Researcher: The target is the Toprim domain of the uncharacterized MG010 homolog from Mycoplasma pneumoniae.

Target sequence: NTIYLVEGDFDWLAFRKGGILNCLPLCGLTLSDKQMKFFQQSKIEKVVLCLDNDFAGKVAAANLERILKNAGFQVKVVQLKGK

Starting minibinder: SREERLRELREARREFEDHVRRTARRRRAAGLAGEVAEISAFDAGWLLLSFFGDFITLEQAKAFADRVRRKAKSPRDRPEVVIEEARRLFAELQ

A model of the two together, with the target as the first chain:
Amino acid sequence: NTIYLVEGDFDWLAFRKGGILNCLPLCGLTLSDKQMKFFQQSKIEKVVLCLDNDFAGKVAAANLERILKNAGFQVKVVQLKGK
Amino acid sequence: SREERLRELREARREFEDHVRRTARRRRAAGLAGEVAEISAFDAGWLLLSFFGDFITLEQAKAFADRVRRKAKSPRDRPEVVIEEARRLFAELQ
Repeated sequence: NTIYLVEGDFDWLAFRKGGILNCLPLCGLTLSDKQMKFFQQSKIEKVVLCLDNDFAGKVAAANLERILKNAGFQVKVVQLKGK
Repeated sequence: SREERLRELREARREFEDHVRRTARRRRAAGLAGEVAEISAFDAGWLLLSFFGDFITLEQAKAFADRVRRKAKSPRDRPEVVIEEARRLFAELQ
């Protein structure tokens, strides 16, 4: 099973409008240990990082990709166009 | 200090409740209905960890999500159930 991680509420709303219901917002550009364990105890196998295409978003995506892969998830990074 | 912790806990509760209400309002304003518009029980647990993570255990977050799942009779009721269950958890953490 795949989950989409987005940056905030507007992205979360946009994904749901587009029919992607398996998405969650990062309410910050980090993932806590408890959030990681919450994922690991679910049936999630793949994480798609859909963060803003700016410097902060790119840095966060790289860091999160490393952490999630080390935890055993398949990870894909997708660059969002514009904002 | 204990006073700083209580202040942080109150702020976390306020931010969580504001987020849940804002999300429900925005989705309704965008014309979404049903499950597409509502916060799932899993989403609620995820959001609780985002705002209350320093104050709760993983088991408390999972129990919270389970209570939301059991108590929400429809997707329309779920935002209020989420807020009510968060208030009960907040009272336990004080």

Modeller: Every structure and every change in binding discussed here is computed, not measured.

Researcher: Any predicted binding benefit from S50Q in the binder's second helix?

Modeller: None, it is a predicted liability. Ser50 rests against target Cys27 and hydrogen-bonds to Gln35. Glutamine may be too long for that spot, but the mutant has no reliable placement to confirm this.

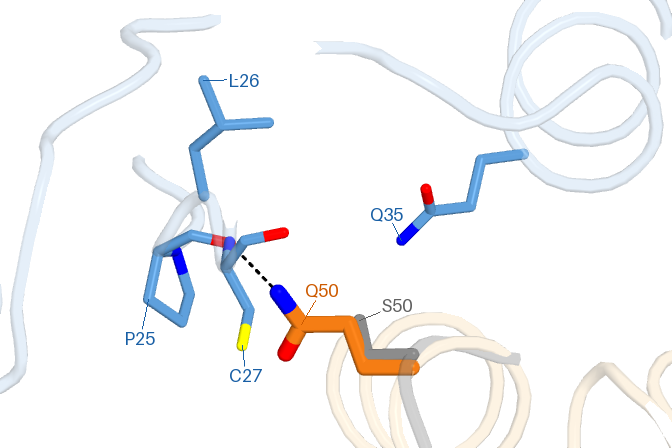
S50Q near target Cys27 and Gln35, with the old side chain gray, the new one orange and target residues blue. Throughout, dashed lines are the polar contacts of just the one model drawn; the text counts only contacts that most of the models share.

Researcher: Is R22S, in the first helix, a gain or a loss?

Modeller: Neither, a predicted wash. Serine gives up the salt bridge to target Asp9. Binder Arg26 also pairs with that aspartate, which may cushion the loss. The starting design remains the running best.

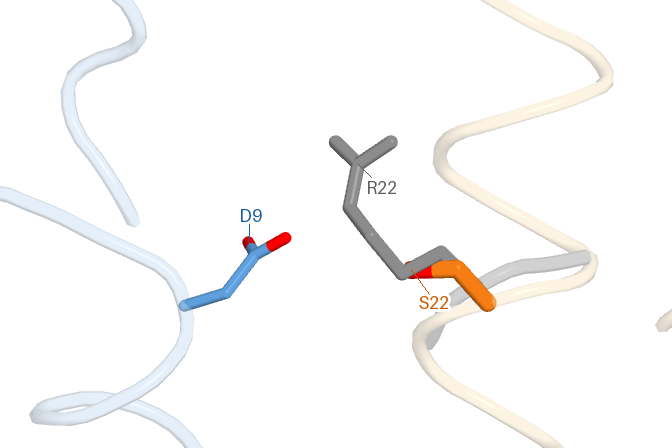
R22S beside target Asp9.

Researcher: Would you expect the loop substitution V36W to loosen the binder's hold?

Modeller: Yes, the modelled hold loosens. Val36 touches target Arg16 and Leu21, and its backbone hydrogen-bonds to Arg16. Tryptophan keeps the packing and reaches Lys17, but loses that bond, which may outweigh the added contact.

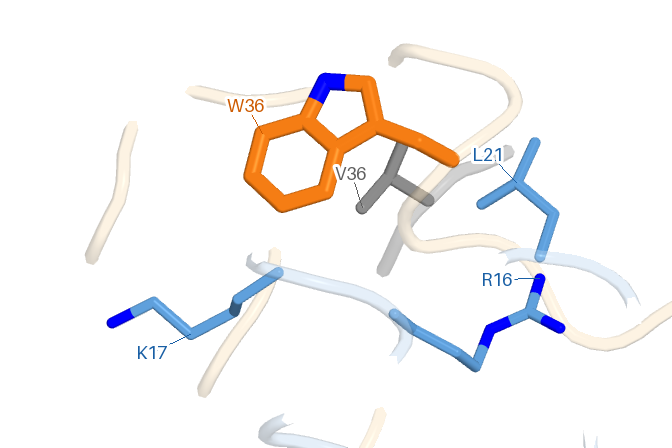
V36W with target Arg16, Lys17 and Leu21.

Researcher: Any benefit from F42P in the second helix?

Modeller: None, it is a large predicted liability. Phe42 nestles among target Leu24, Phe38, Ser42 and Ile44. The mutant's position is uncertain, but proline removes the aromatic ring and may also distort the helix.

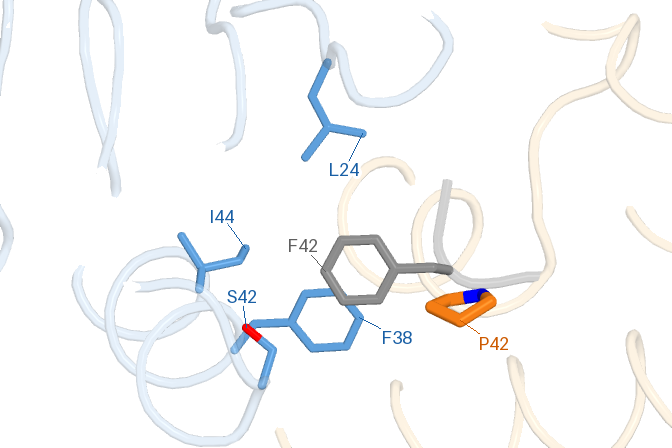
F42P laid onto the earlier design's pose, with target Leu24, Phe38, Ser42 and Ile44.

Researcher: Is R27K, in the first helix, a gain or a loss?

Modeller: Neither, by prediction, and it is not kept. Arg27 lies against target Trp12, Leu13 and Arg16. Lysine packs against only Leu13, and still puts a positive charge near the positive Arg16.

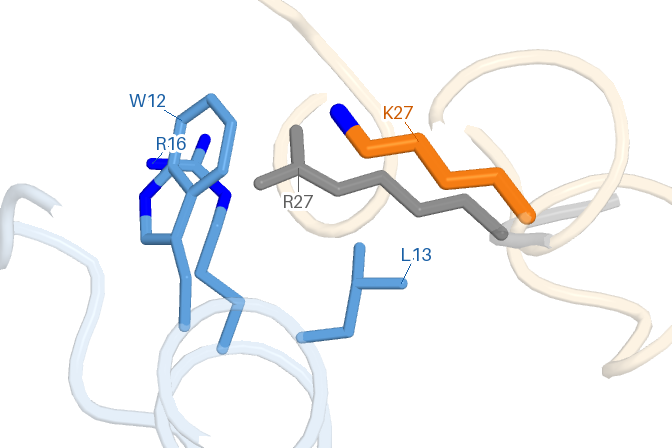
R27K with target Trp12, Leu13 and Arg16.

Researcher: Would you expect G45Y to loosen the hold?

Modeller: Yes, it is predicted to. Gly45, in the second helix, only grazes target Phe38, whereas tyrosine presses against it. Other contacts rearrange, with some gains, but binder His19 and Glu35 lose hydrogen bonds to target Asp9 and Arg16, respectively. The added bulk may shift the binder.

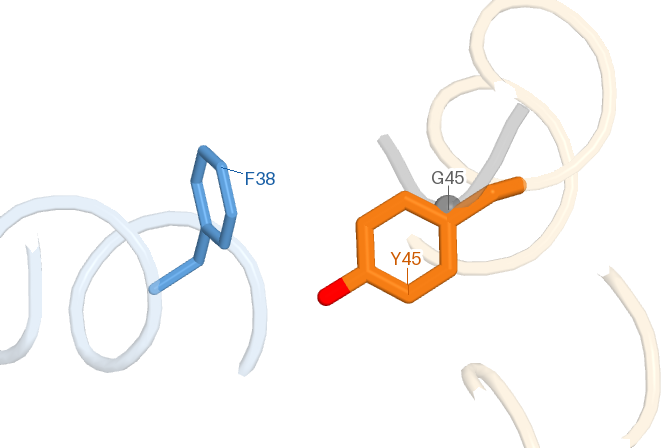
G45Y beside target Phe38.

Researcher: Any benefit from F42L?

Modeller: No, predicted binding weakens. The mutant cannot be placed with confidence. Leucine is hydrophobic and suits a helix, so I infer that the patch around target Leu24 and Phe38 prefers phenylalanine's broad ring.

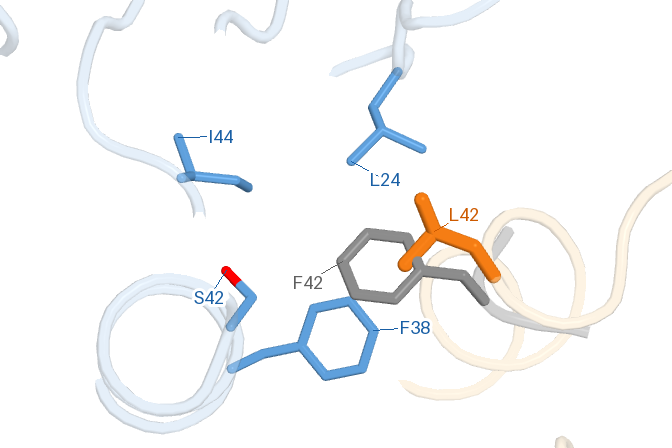
F42L with target Leu24, Phe38, Ser42 and Ile44.

Researcher: And F42T, gain or loss?

Modeller: A large predicted loss, again without a dependable pose. Threonine is small, polar and branched near the backbone, so it probably serves both that hydrophobic patch and the binder's helix poorly.

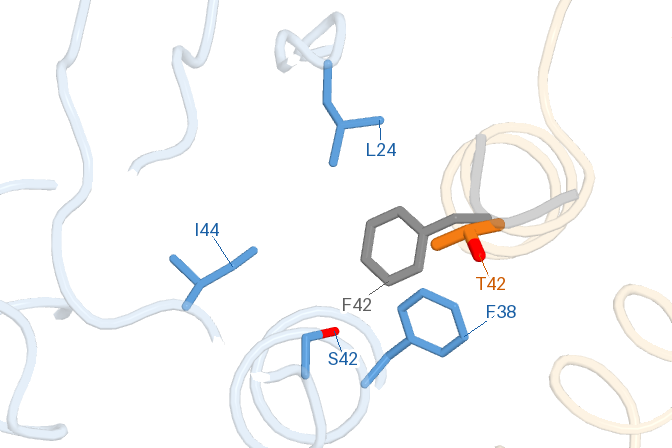
F42T with target Leu24, Phe38, Ser42 and Ile44.

Researcher: Would you expect H19K, in the first helix, to loosen the hold?

Modeller: No, the predicted hold tightens greatly. His19 touches and hydrogen-bonds to target Asp9. Lysine keeps the contact and forms a salt bridge. Unlike histidine, it is reliably positive at neutral pH, which probably suits that carboxylate better. This mutant becomes the running best.

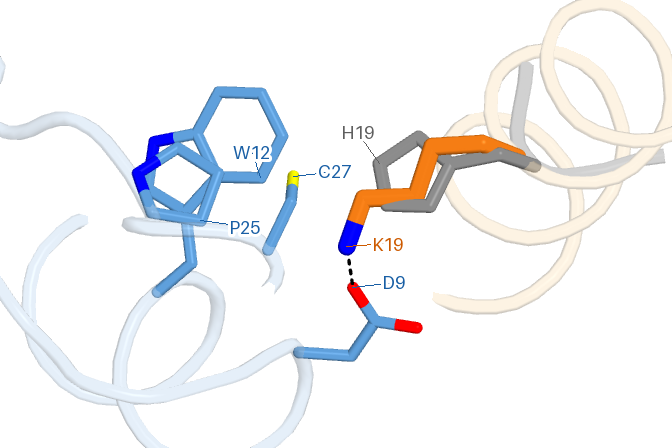
H19K with target Asp9, Trp12, Pro25 and Cys27.

Researcher: Any benefit from adding I39Y?

Modeller: None, it is a severe predicted liability. Ile39, in the binder's loop, has no consistent target contact. Tyrosine reaches target Trp12, but binder Arg22 loses its salt bridge to Asp9, while binder Arg27 and Ala30 lose packing. Accommodating the ring may displace the first helix.

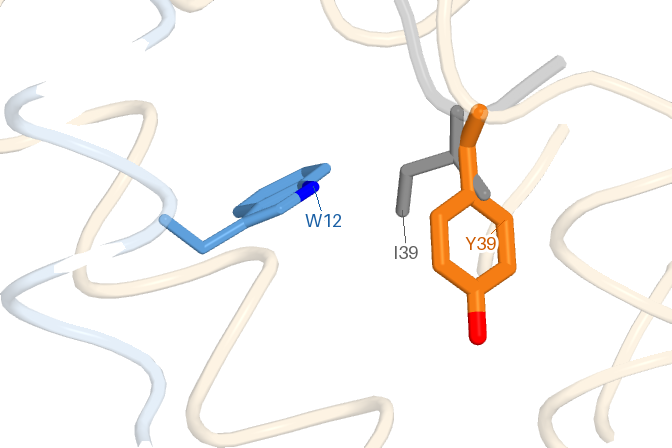
I39Y beside target Trp12.

Researcher: Is V36Y a gain or a loss?

Modeller: A predicted wash, so valine stays. Tyrosine trades packing against target Arg16 for Gly19 and Leu21, while preserving the backbone hydrogen bond to Arg16. That bond may be why tyrosine is tolerated where tryptophan is not.

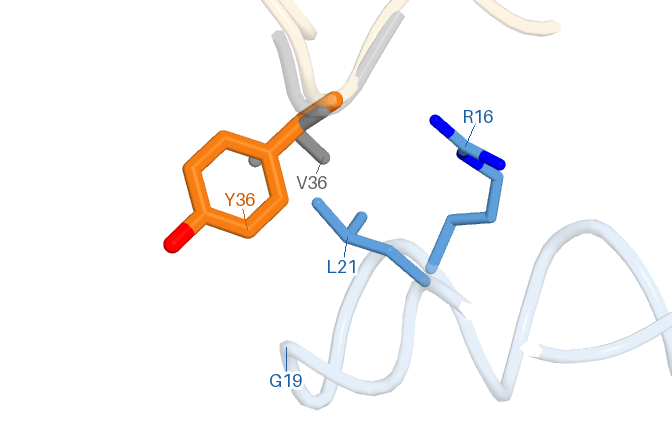
V36Y with target Arg16, Gly19 and Leu21.

Researcher: Would you expect E35W, next door in the loop, to loosen the hold?

Modeller: Yes, sharply, in the prediction. In the running best, Glu35 touches target Leu21 and bonds to Arg16 through its backbone. Tryptophan loses both interactions and merely brushes Arg16, perhaps because it changes how the loop sits.

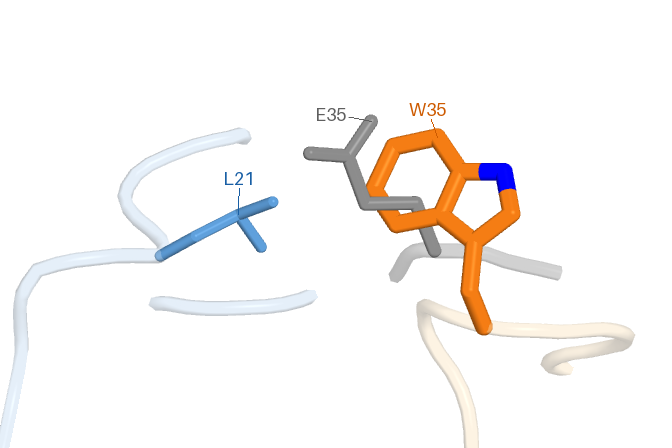
E35W beside target Leu21.

Researcher: Any benefit from R27L?

Modeller: No predicted benefit and no harm, so arginine stays. Leucine removes the like charge near target Arg16, but swaps packing against Trp12 and Arg16 for Leu13. Those effects may cancel.

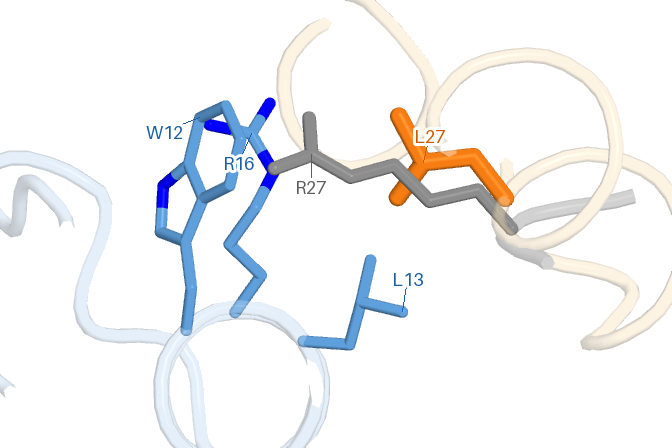
R27L with target Trp12, Leu13 and Arg16.

Researcher: Is D43E, in the second helix, a gain or a loss?

Modeller: A predicted gain. Asp43 contacts target Trp12 and Leu24 and forms a salt bridge with Arg16. Glutamate keeps all that and adds a hydrogen bond to Trp12, plausibly through its longer reach, although loop contacts shift too. The running best now carries H19K+D43E.

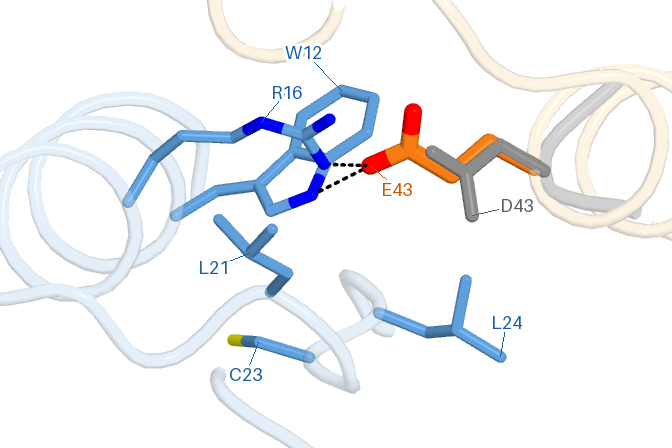
D43E with target Trp12, Arg16 and Leu24.

Researcher: Would you expect E43M at that same position to loosen the hold?

Modeller: Yes, the computed hold is far weaker. Methionine still lies against target Trp12 and Leu24 and adds Pro25, but the Arg16 salt bridge and Trp12 hydrogen bond disappear. Packing alone apparently cannot replace the carboxylate.

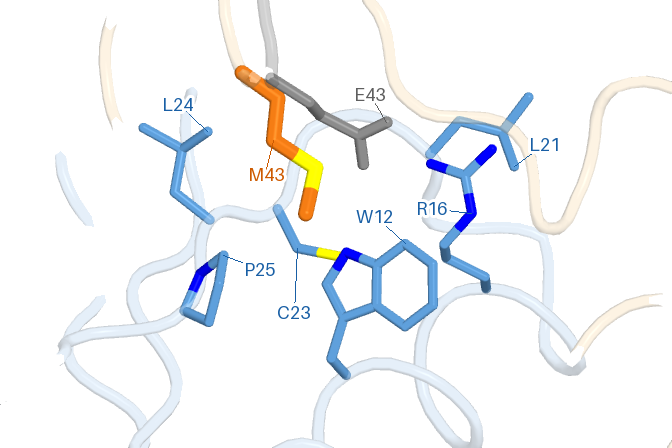
E43M with target Trp12, Arg16, Leu24 and Pro25.

Researcher: Any benefit from R27I?

Modeller: None, it is a predicted liability. Arg27 leans on target Arg16 despite their like charges, whereas isoleucine scarcely reaches Arg16 or Leu13. Binder Ala30 and Leu32 also lose contacts, so the lost packing may outweigh any relief from repulsion.

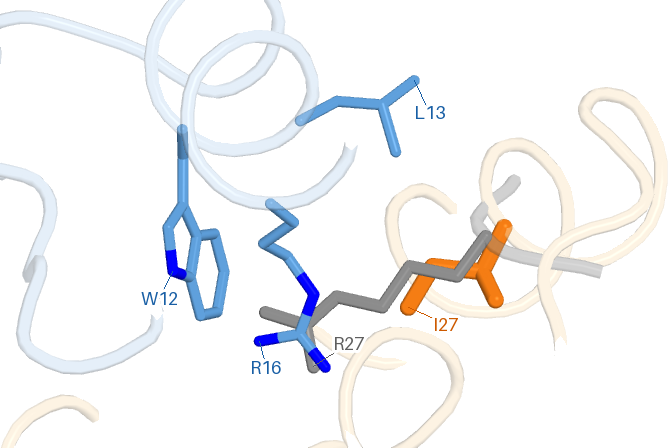
R27I with target Trp12, Leu13 and Arg16.

Researcher: Is L58K, in the third helix, a gain or a loss?

Modeller: A large predicted loss. Leu58 covers target Lys37, Phe38 and Gln41, while lysine retains only Lys37. Giving up hydrophobic contact with Phe38 is a likely cause, and a positive charge beside a target lysine may add to it.

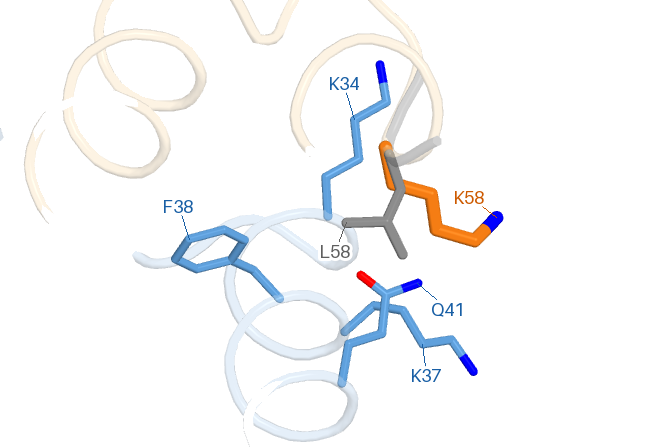
L58K with target Lys34, Lys37, Phe38 and Gln41.

Researcher: With Glu43 now in the binder, would you expect R27L to loosen the hold?

Modeller: Yes, here the predicted hold loosens. Leucine keeps contact with target Arg16 and adds Leu13, so its own contacts do not explain the result. Among shifts elsewhere, binder Leu32 leaves target Arg16 and binder Leu47 leaves target Trp12. A substitution that is neutral in one design can be costly in a close relative.

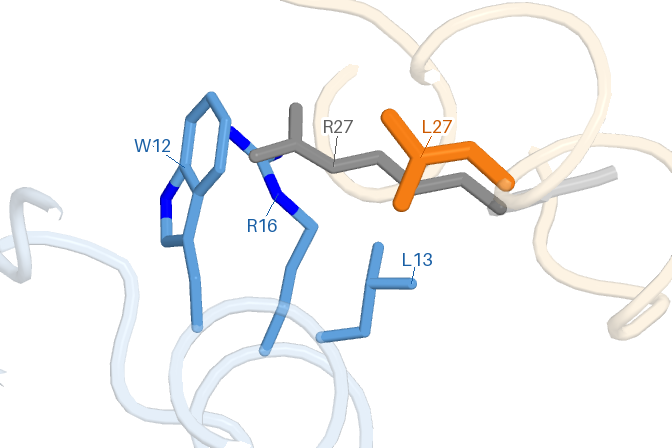
R27L with target Trp12, Leu13 and Arg16.

Researcher: Any benefit from I56H, in the loop before the third helix?

Modeller: None, it is a large predicted liability. Both residues make the same backbone hydrogen bond to target Lys34, so the direct contact offers no explanation. Binder Phe51 and Leu32 lose contact with target Cys27 and Arg16, respectively, hinting that isoleucine supports the binder's shape.

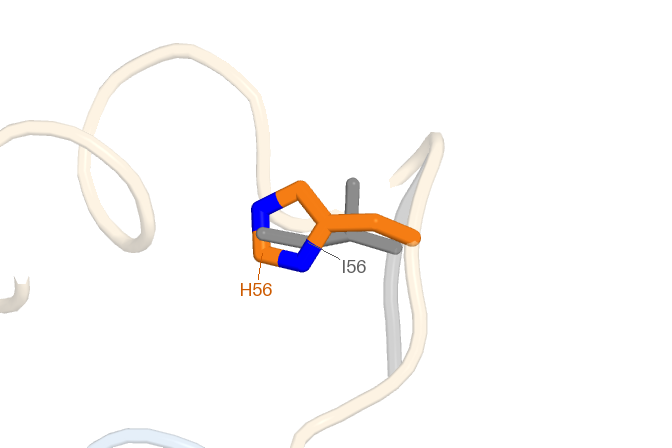
I56H, with no target residue close enough to be drawn.

Researcher: Which design is best overall?

Modeller: The H19K+D43E mutant, which is predicted to bind far better than the start and has a confidently modelled interface.

Final sequence: SREERLRELREARREFEDKVRRTARRRRAAGLAGEVAEISAFEAGWLLLSFFGDFITLEQAKAFADRVRRKAKSPRDRPEVVIEEARRLFAELQ

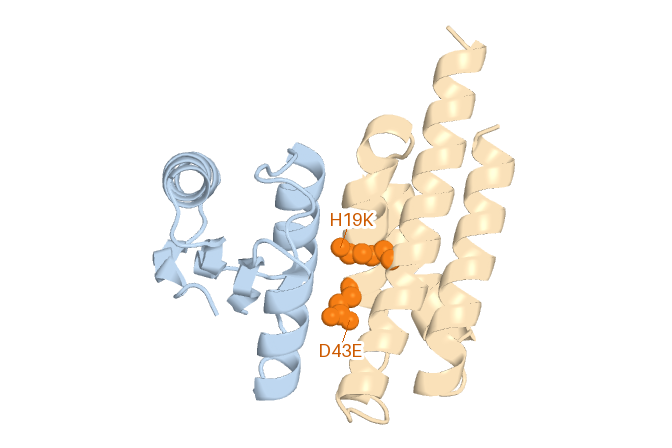
The final complex, with the target pale blue, the binder pale orange and the H19K+D43E side chains as orange spheres.

Researcher: What does this target want from a binder?

Modeller: The predictions favor positive side chains around target Asp9, especially binder Lys19, accompanied by Arg26 and the more dispensable Arg22. At binder position 43 they favor glutamate, which engages both Arg16 and Trp12 of the target.

Around target Phe38 they favor hydrophobic cover from binder Phe42 and Leu58. Binder Trp46 and Leu49 also pack there, though no mutant tests them. They also favor keeping the binder's small Gly45 and Ser50, its loop residues Ile39 and Ile56, and the backbone bonds from positions 35 and 36 to target Arg16.

They argue against bulk that gains a contact at the expense of hydrogen bonds or salt bridges, and against putting polar residues in place of the hydrophobic anchors. Even removing an apparent charge clash, as at binder Arg27, brings no predicted gain.